# Substitutions in a nanobody against a GIY-YIG nuclease family protein

The target was a GIY-YIG nuclease family protein from Chromatiales, or possibly one domain of it: MAYYIFSITSDKKLTFLDEIVNYREARTATRSLRTDQPADTSDVIKMTFAKSQKEAEKLLTMEREPRPIGEEF

The starting binder was a nanobody (VHH): QVQLQESGGGLVQPGGSLRLSCAASGRPLSNYNASWFRQAPGKEREFVAVARRSGGRTFYADSVQGRFTVSRDDAKNTVYLQMNSLKPEDTAVYYCAITNPFRDVRDPDYWGQGTQVTVSA

Here is the predicted structure of the unmutated complex.
Amino acid sequence: MAYYIFSITSDKKLTFLDEIVNYREARTATRSLRTDQPADTSDVIKMTFAKSQKEAEKLLTMEREPRPIGEEF
Amino acid sequence: QVQLQESGGGLVQPGGSLRLSCAASGRPLSNYNASWFRQAPGKEREFVAVARRSGGRTFYADSVQGRFTVSRDDAKNTVYLQMNSLKPEDTAVYYCAITNPFRDVRDPDYWGQGTQVTVSA
């Protein structure tokens, strides 16, 4: 299990960026990437907890209804 | 305009060690993830290790974990690969590569010329 960090385009293309086991390190890395993004980007940096990169890709590409309560970041 | 120049390759006996260096010019290495790949005769080029930009994580292919150490010195614009406990299976041309931090490190933006490492009894 680890946190998988991806860049996601507006047309939902995924790019794997990093794999980090520790939550605080993953959160820090994700925030650093967001800070360093080009100013006009529409790409979104997300992290997700998963068993593998393949599972993380599945989780990030599943269609979802908006949820009544936000989950983590 | 980025140029990457590897050095430190050579012939070594099994169990020996080598240290590869990769000098970058044209752009600050600090803005990139730096990685090593290798290509053995008759095989596809494969990922070896990555030293992500400052504050980032190193990561190693399973075949080299515990034997190889990737490092970087951004002040010298250089990335290194320390290779210990070398085996004949490590024989390959080793390539330095750099990748924009918003791209997959498996798809580098720039490649070096390569340096030959031969591990032979």

The site spanned a strand, a helix and an adjoining loop of the target. In the binder's CDR2 loop, Arg52 formed a salt bridge with target Asp18 and a hydrogen bond to the Leu17 backbone, Arg53 paired with target Asp36, and Arg57 lay against target Ile20. From CDR3, Phe102 rested on target Leu33, Asp36 and Gln37. Residues are numbered sequentially along each chain, not by an antibody scheme.

All structures and binding outcomes described here were computed, and none was measured. Each step modified the current lead, the best design up to that point, and was judged against it.

Step 1. Gly55→Leu + Arg103→Gln made the nanobody more likely to bind, by the model, and both substitutions were kept. Glycine had made no stable contact, whereas Leu55 grazed target Glu25. Gln103, like the arginine before it, only brushed target Thr15, Phe16 and Leu17. These faint contacts did not explain the gain, and neither substitution could be credited alone.

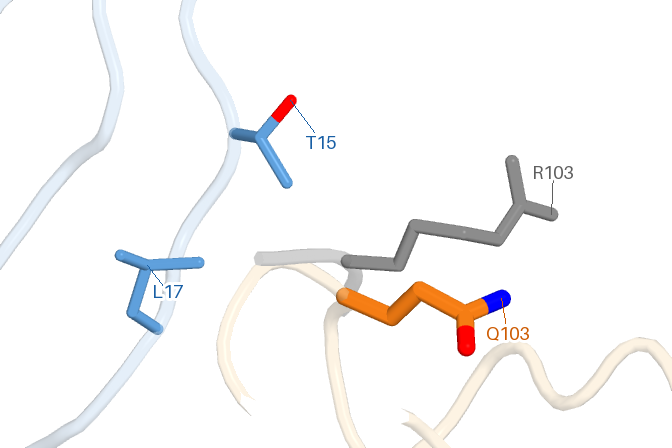
Arg103→Gln near target Thr15 and Leu17, with the old side chain gray, the new one orange and target residues blue. Throughout, dashed lines are the polar contacts of just the one model drawn; a bond that most other predictions lack is treated as absent in the text.

Step 2. With Arg53→Asn + Pro101→Tyr, binding was predicted to be far less likely. Arg53 had paired with target Asp36, and Pro101 had lightly touched target Leu17 and Leu33. The variant could not be placed reliably on the target. Lost charge, added bulk in CDR3 or both may have been responsible.

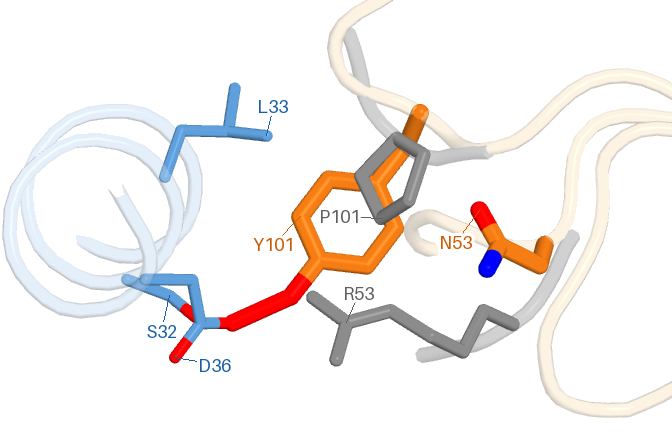
Arg53→Asn + Pro101→Tyr with target Ser32, Leu33 and Asp36.

Step 3. Asn31→Ser left the modelled likelihood of binding about the same and was not retained. Neither side chain at this CDR1 position made a lasting contact with the target, which probably explained the indifference.

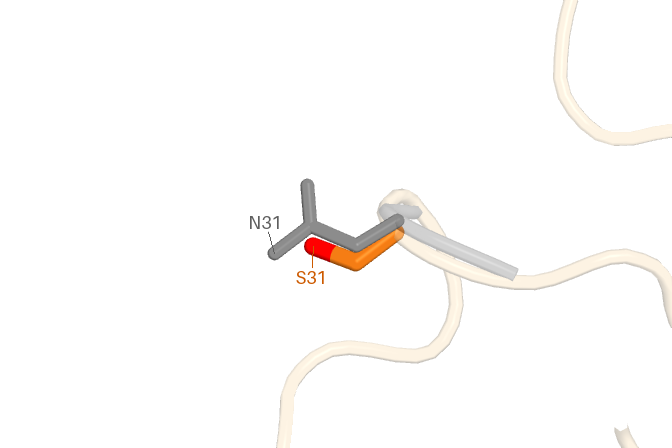
Asn31→Ser, with no target residue near enough to draw.

Step 4. Arg57→Asp gave a variant that the model found far less likely to bind. In the current lead, Arg57 formed a salt bridge with target Asp18 besides resting on Ile20. No dependable complex emerged with aspartate, plausibly because a short, negative side chain turned attraction to Asp18 into repulsion.

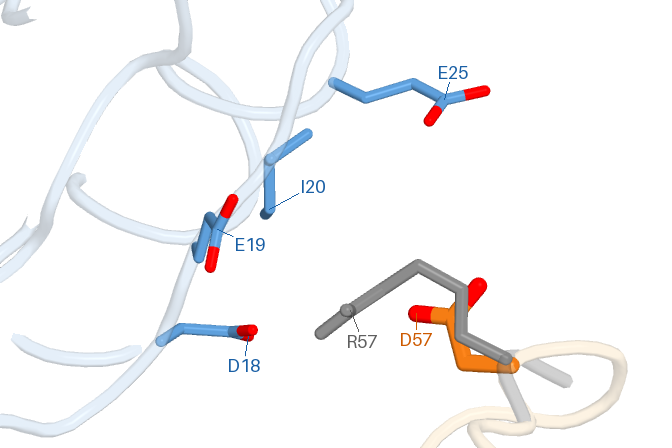
Arg57→Asp, overlaid on the earlier design's pose, with target Asp18, Glu19, Ile20 and Glu25.

Step 5. After Arg53→His, the nanobody was less likely to bind, by the model. The salt bridge to target Asp36 dwindled to a glancing contact, as might be expected of a shorter side chain that is mostly uncharged at neutral pH. Binder Leu55 gained packing against target Thr28 and Ala29, but this apparently did not compensate.

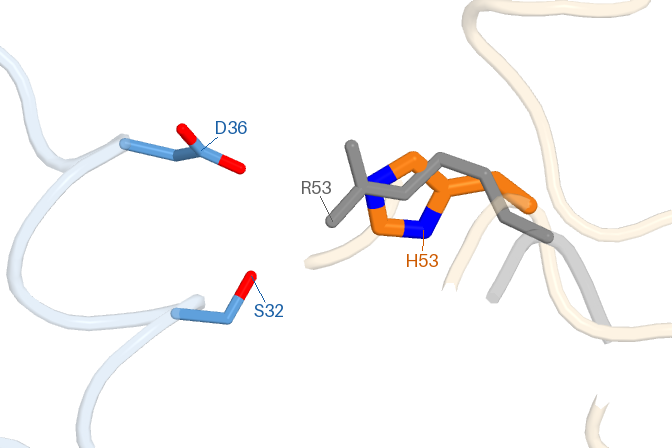
Arg53→His beside target Ser32 and Asp36.

Step 6. Arg53→Phe made binding far less likely in the model. A phenyl ring offers neither a charge nor a hydrogen-bond donor to replace the pairing with target Asp36, which may be why the binder's placement became uncertain.

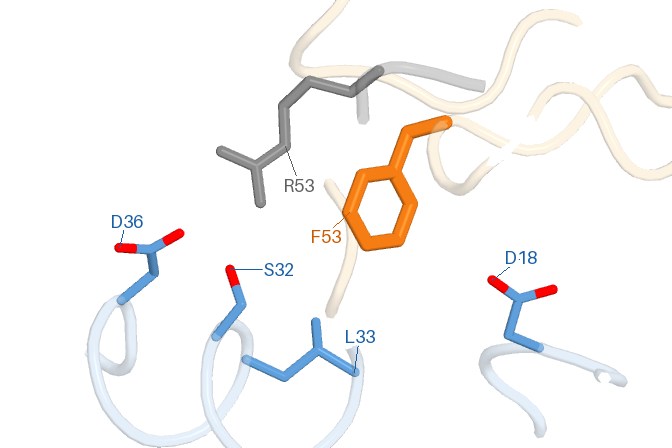
Arg53→Phe with target Asp18, Ser32, Leu33 and Asp36.

Step 7. The Arg52→Pro + Asp104→Tyr variant was predicted to be far less likely to bind. Arg52 had held target Leu17 and Asp18, while Asp104 in CDR3 had lain against target Phe16. Proline cannot reproduce arginine's polar bonds, and tyrosine needs more room than aspartate. With two changes and no trustworthy structure, their effects could not be separated.

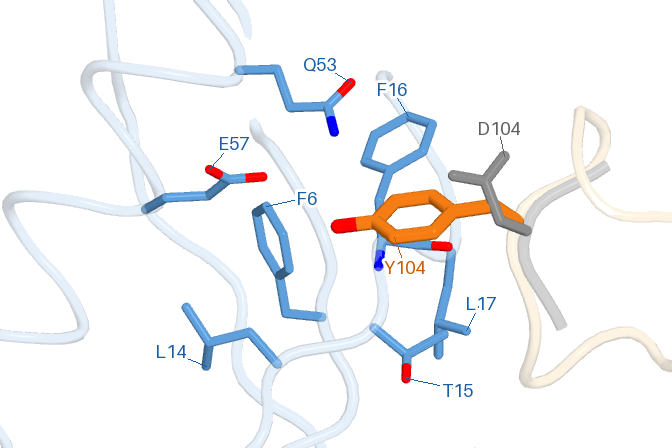
Asp104→Tyr, overlaid on the earlier design's pose, amid target residues including Thr15, Phe16, Leu17 and Gln53.

Step 8. Ser54→Thr made the nanobody far more likely to bind, by the model, and this variant became the current lead. Serine had lacked a persistent contact, but threonine settled against Ala29 and Leu33 on the target helix. Its CDR2 neighbour Leu55 also gained packing on target Thr28 and Ala29. Threonine keeps the hydroxyl and adds a methyl group, which probably suited this small nonpolar patch and helped seat the loop.

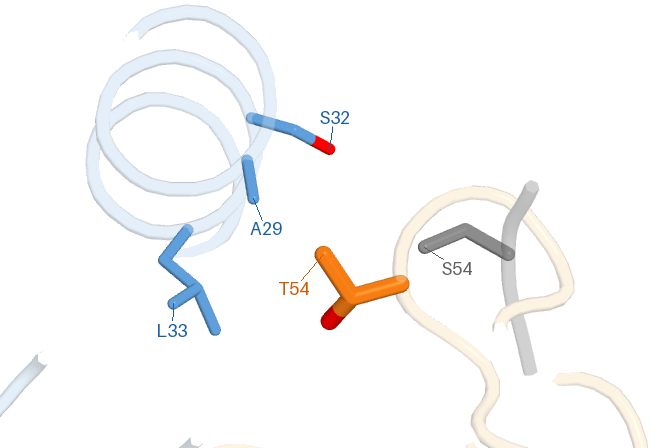
Ser54→Thr beside target Ala29, Ser32 and Leu33.

Step 9. With Thr54→Asp, the model judged binding far less likely. Threonine had covered target Ala29 and Leu33, whereas the aspartate variant had no well-defined position on the target. Burying a carboxylate against those nonpolar side chains would presumably cost hydration without supplying a partner for the charge.

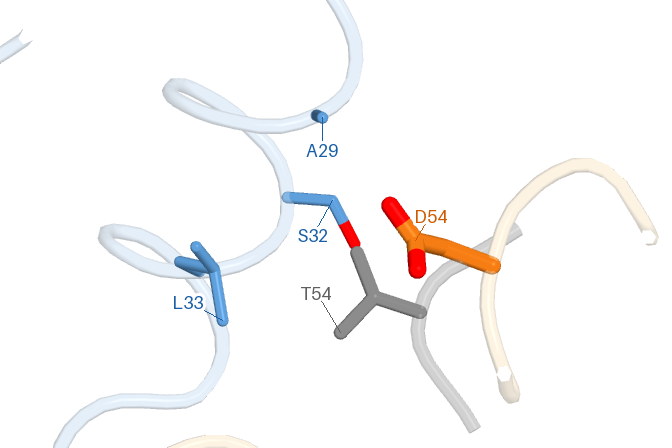
Thr54→Asp with target Ala29, Ser32 and Leu33.

Step 10. Leu55→Gly + Arg106→Glu left the nanobody far less likely to bind, according to the model, and yielded no reliable complex. Leu55 had lain across target Thr28, Ala29 and Ser32, while Arg106 in CDR3 had only skimmed target Phe16 and Gln53. Removing the leucine side chain was a plausible cause, although the charge reversal could also have contributed.

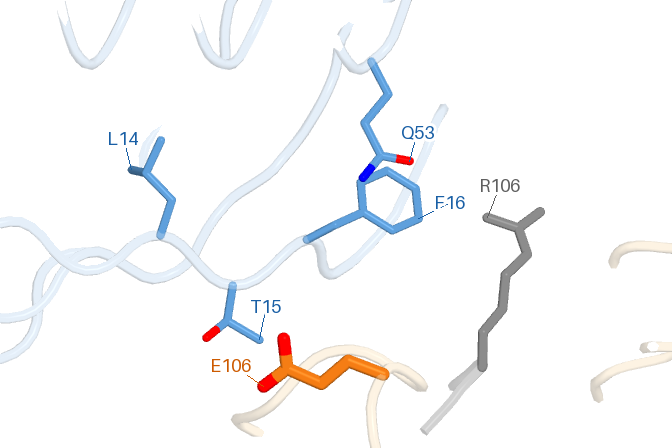
Arg106→Glu, overlaid on the earlier design's pose, with target Leu14, Thr15, Phe16 and Gln53.

Step 11. For Thr54→Asn + Leu55→Gly, binding was computed to be far less likely. Asn54 gave up threonine's packing on target Ala29 and Leu33 and merely brushed Asp36. Gly55 kept none of leucine's contacts with target Thr28, Ala29 and Ser32. Together, the changes appeared to strip CDR2 of its nonpolar hold on the helix.

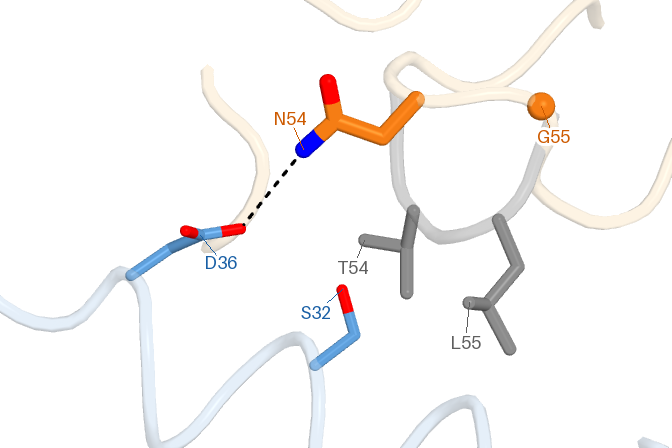
Thr54→Asn + Leu55→Gly near target Ser32 and Asp36, with the old binder overlaid on the new pose.

Step 12. Leu55→Gln + Pro101→Ser produced a design far less likely to bind, by the model. Ser101 preserved proline's light contact with target Leu17 and Leu33, but Gln55 lost leucine's packing on the helix. Binder Thr54 also parted from target Ala29 and Leu33, and Arg57 lost a hydrogen bond to the backbone of target Glu19. The polar glutamine may have unseated CDR2, though greater flexibility in CDR3 could not be excluded as a cause.

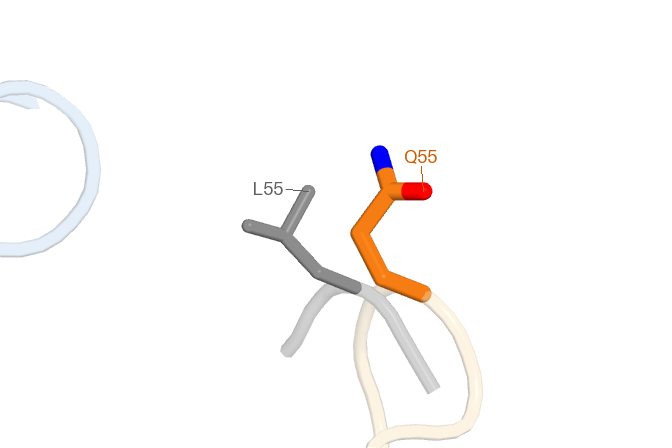
Leu55→Gln, with the old binder overlaid on the new pose and no target residue near enough to draw.

Step 13. Arg52→Gln made predicted binding far less likely. Arginine had packed against target Asp18, paired with its charge and bonded to the Leu17 backbone; with glutamine, the binding arrangement was unresolved. Because glutamine can still donate hydrogen bonds, the result suggested that charge, reach or both mattered here.

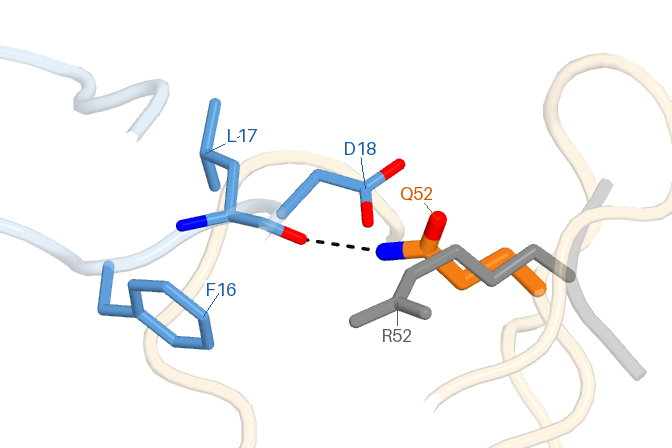
Arg52→Gln beside target Phe16, Leu17 and Asp18.

Step 14. The Arg53→Lys variant was about as likely to bind as the current lead, by the model, and arginine was retained. Lysine preserved the salt bridge with target Asp36. Set beside histidine and phenylalanine, it implied that this position needed a positive charge on a long, flexible side chain.

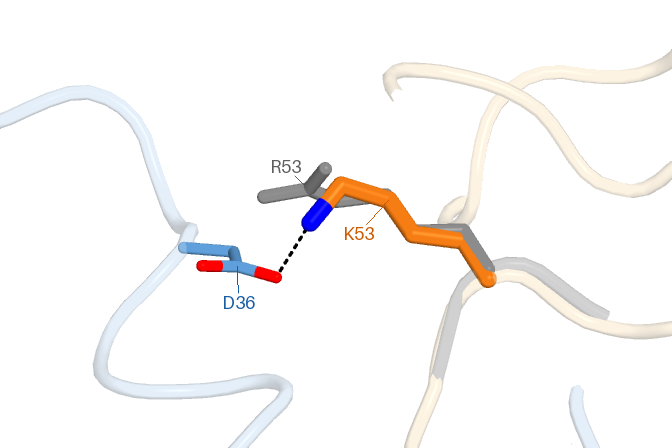
Arg53→Lys beside target Asp36.

Step 15. After Thr54→Gly, the model rated the nanobody far less likely to bind and could not position it with confidence. Glycine has no side chain to lay against target Ala29 and Leu33, and it may also have loosened the loop.

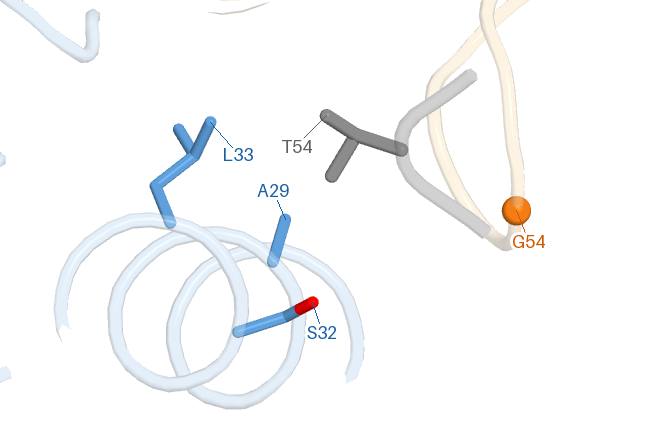
Thr54→Gly with target Ala29, Ser32 and Leu33.

Step 16. Arg53→Trp + Phe102→Tyr rendered binding far less likely in the model, with no credible placement on the target. Tryptophan removed the charge facing target Asp36, while tyrosine added a hydroxyl to a ring that had nestled among target Leu33, Asp36, Gln37 and Ile45. Given step 6, the change at position 53 might have sufficed, so the effect of tyrosine remained unknown.

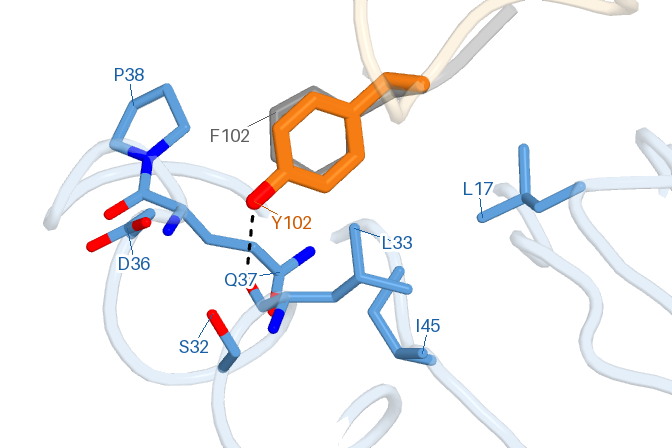
Phe102→Tyr amid target residues including Leu33, Asp36, Gln37 and Ile45.

The best design overall came from step 8 and carried Ser54→Thr + Gly55→Leu + Arg103→Gln. Its interface was predicted with confidence, and by the model it was far more likely to bind than the starting nanobody.

Its sequence was: QVQLQESGGGLVQPGGSLRLSCAASGRPLSNYNASWFRQAPGKEREFVAVARRTLGRTFYADSVQGRFTVSRDDAKNTVYLQMNSLKPEDTAVYYCAITNPFQDVRDPDYWGQGTQVTVSA

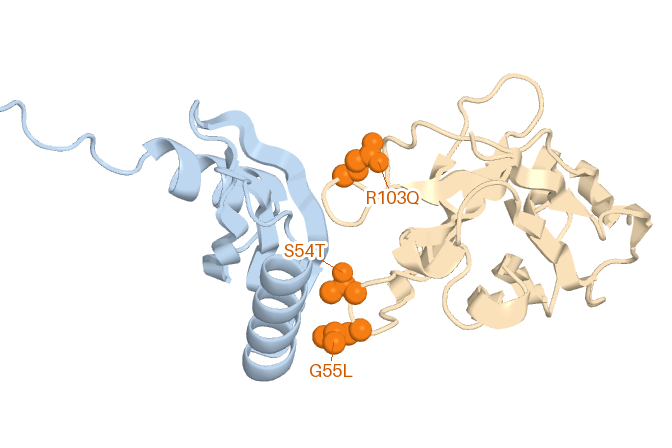
The final complex, with the target pale blue, the binder pale orange and side chains that differ from the start as orange spheres.

Against this target, the predictions favored a CDR2 that combined positive charge with close nonpolar packing. Binder Arg52 and Arg57 engaged target Asp18 and the neighbouring strand backbone, while either arginine or lysine at position 53 paired with target Asp36. Threonine was the best residue tried at 54, against target Ala29 and Leu33. Leucine was favored at 55, against target Thr28, Ala29 and Ser32, although that position was never changed alone. In CDR3, Phe102 lay among target Leu33, Asp36, Gln37 and Ile45, and Asp104 met target Phe16, but neither position's requirements were isolated. The predictions argued against removing or reversing the positive charges at binder positions 52, 53 and 57, and against glycine, aspartate or, less certainly, amide side chains where CDR2 packed on the helix.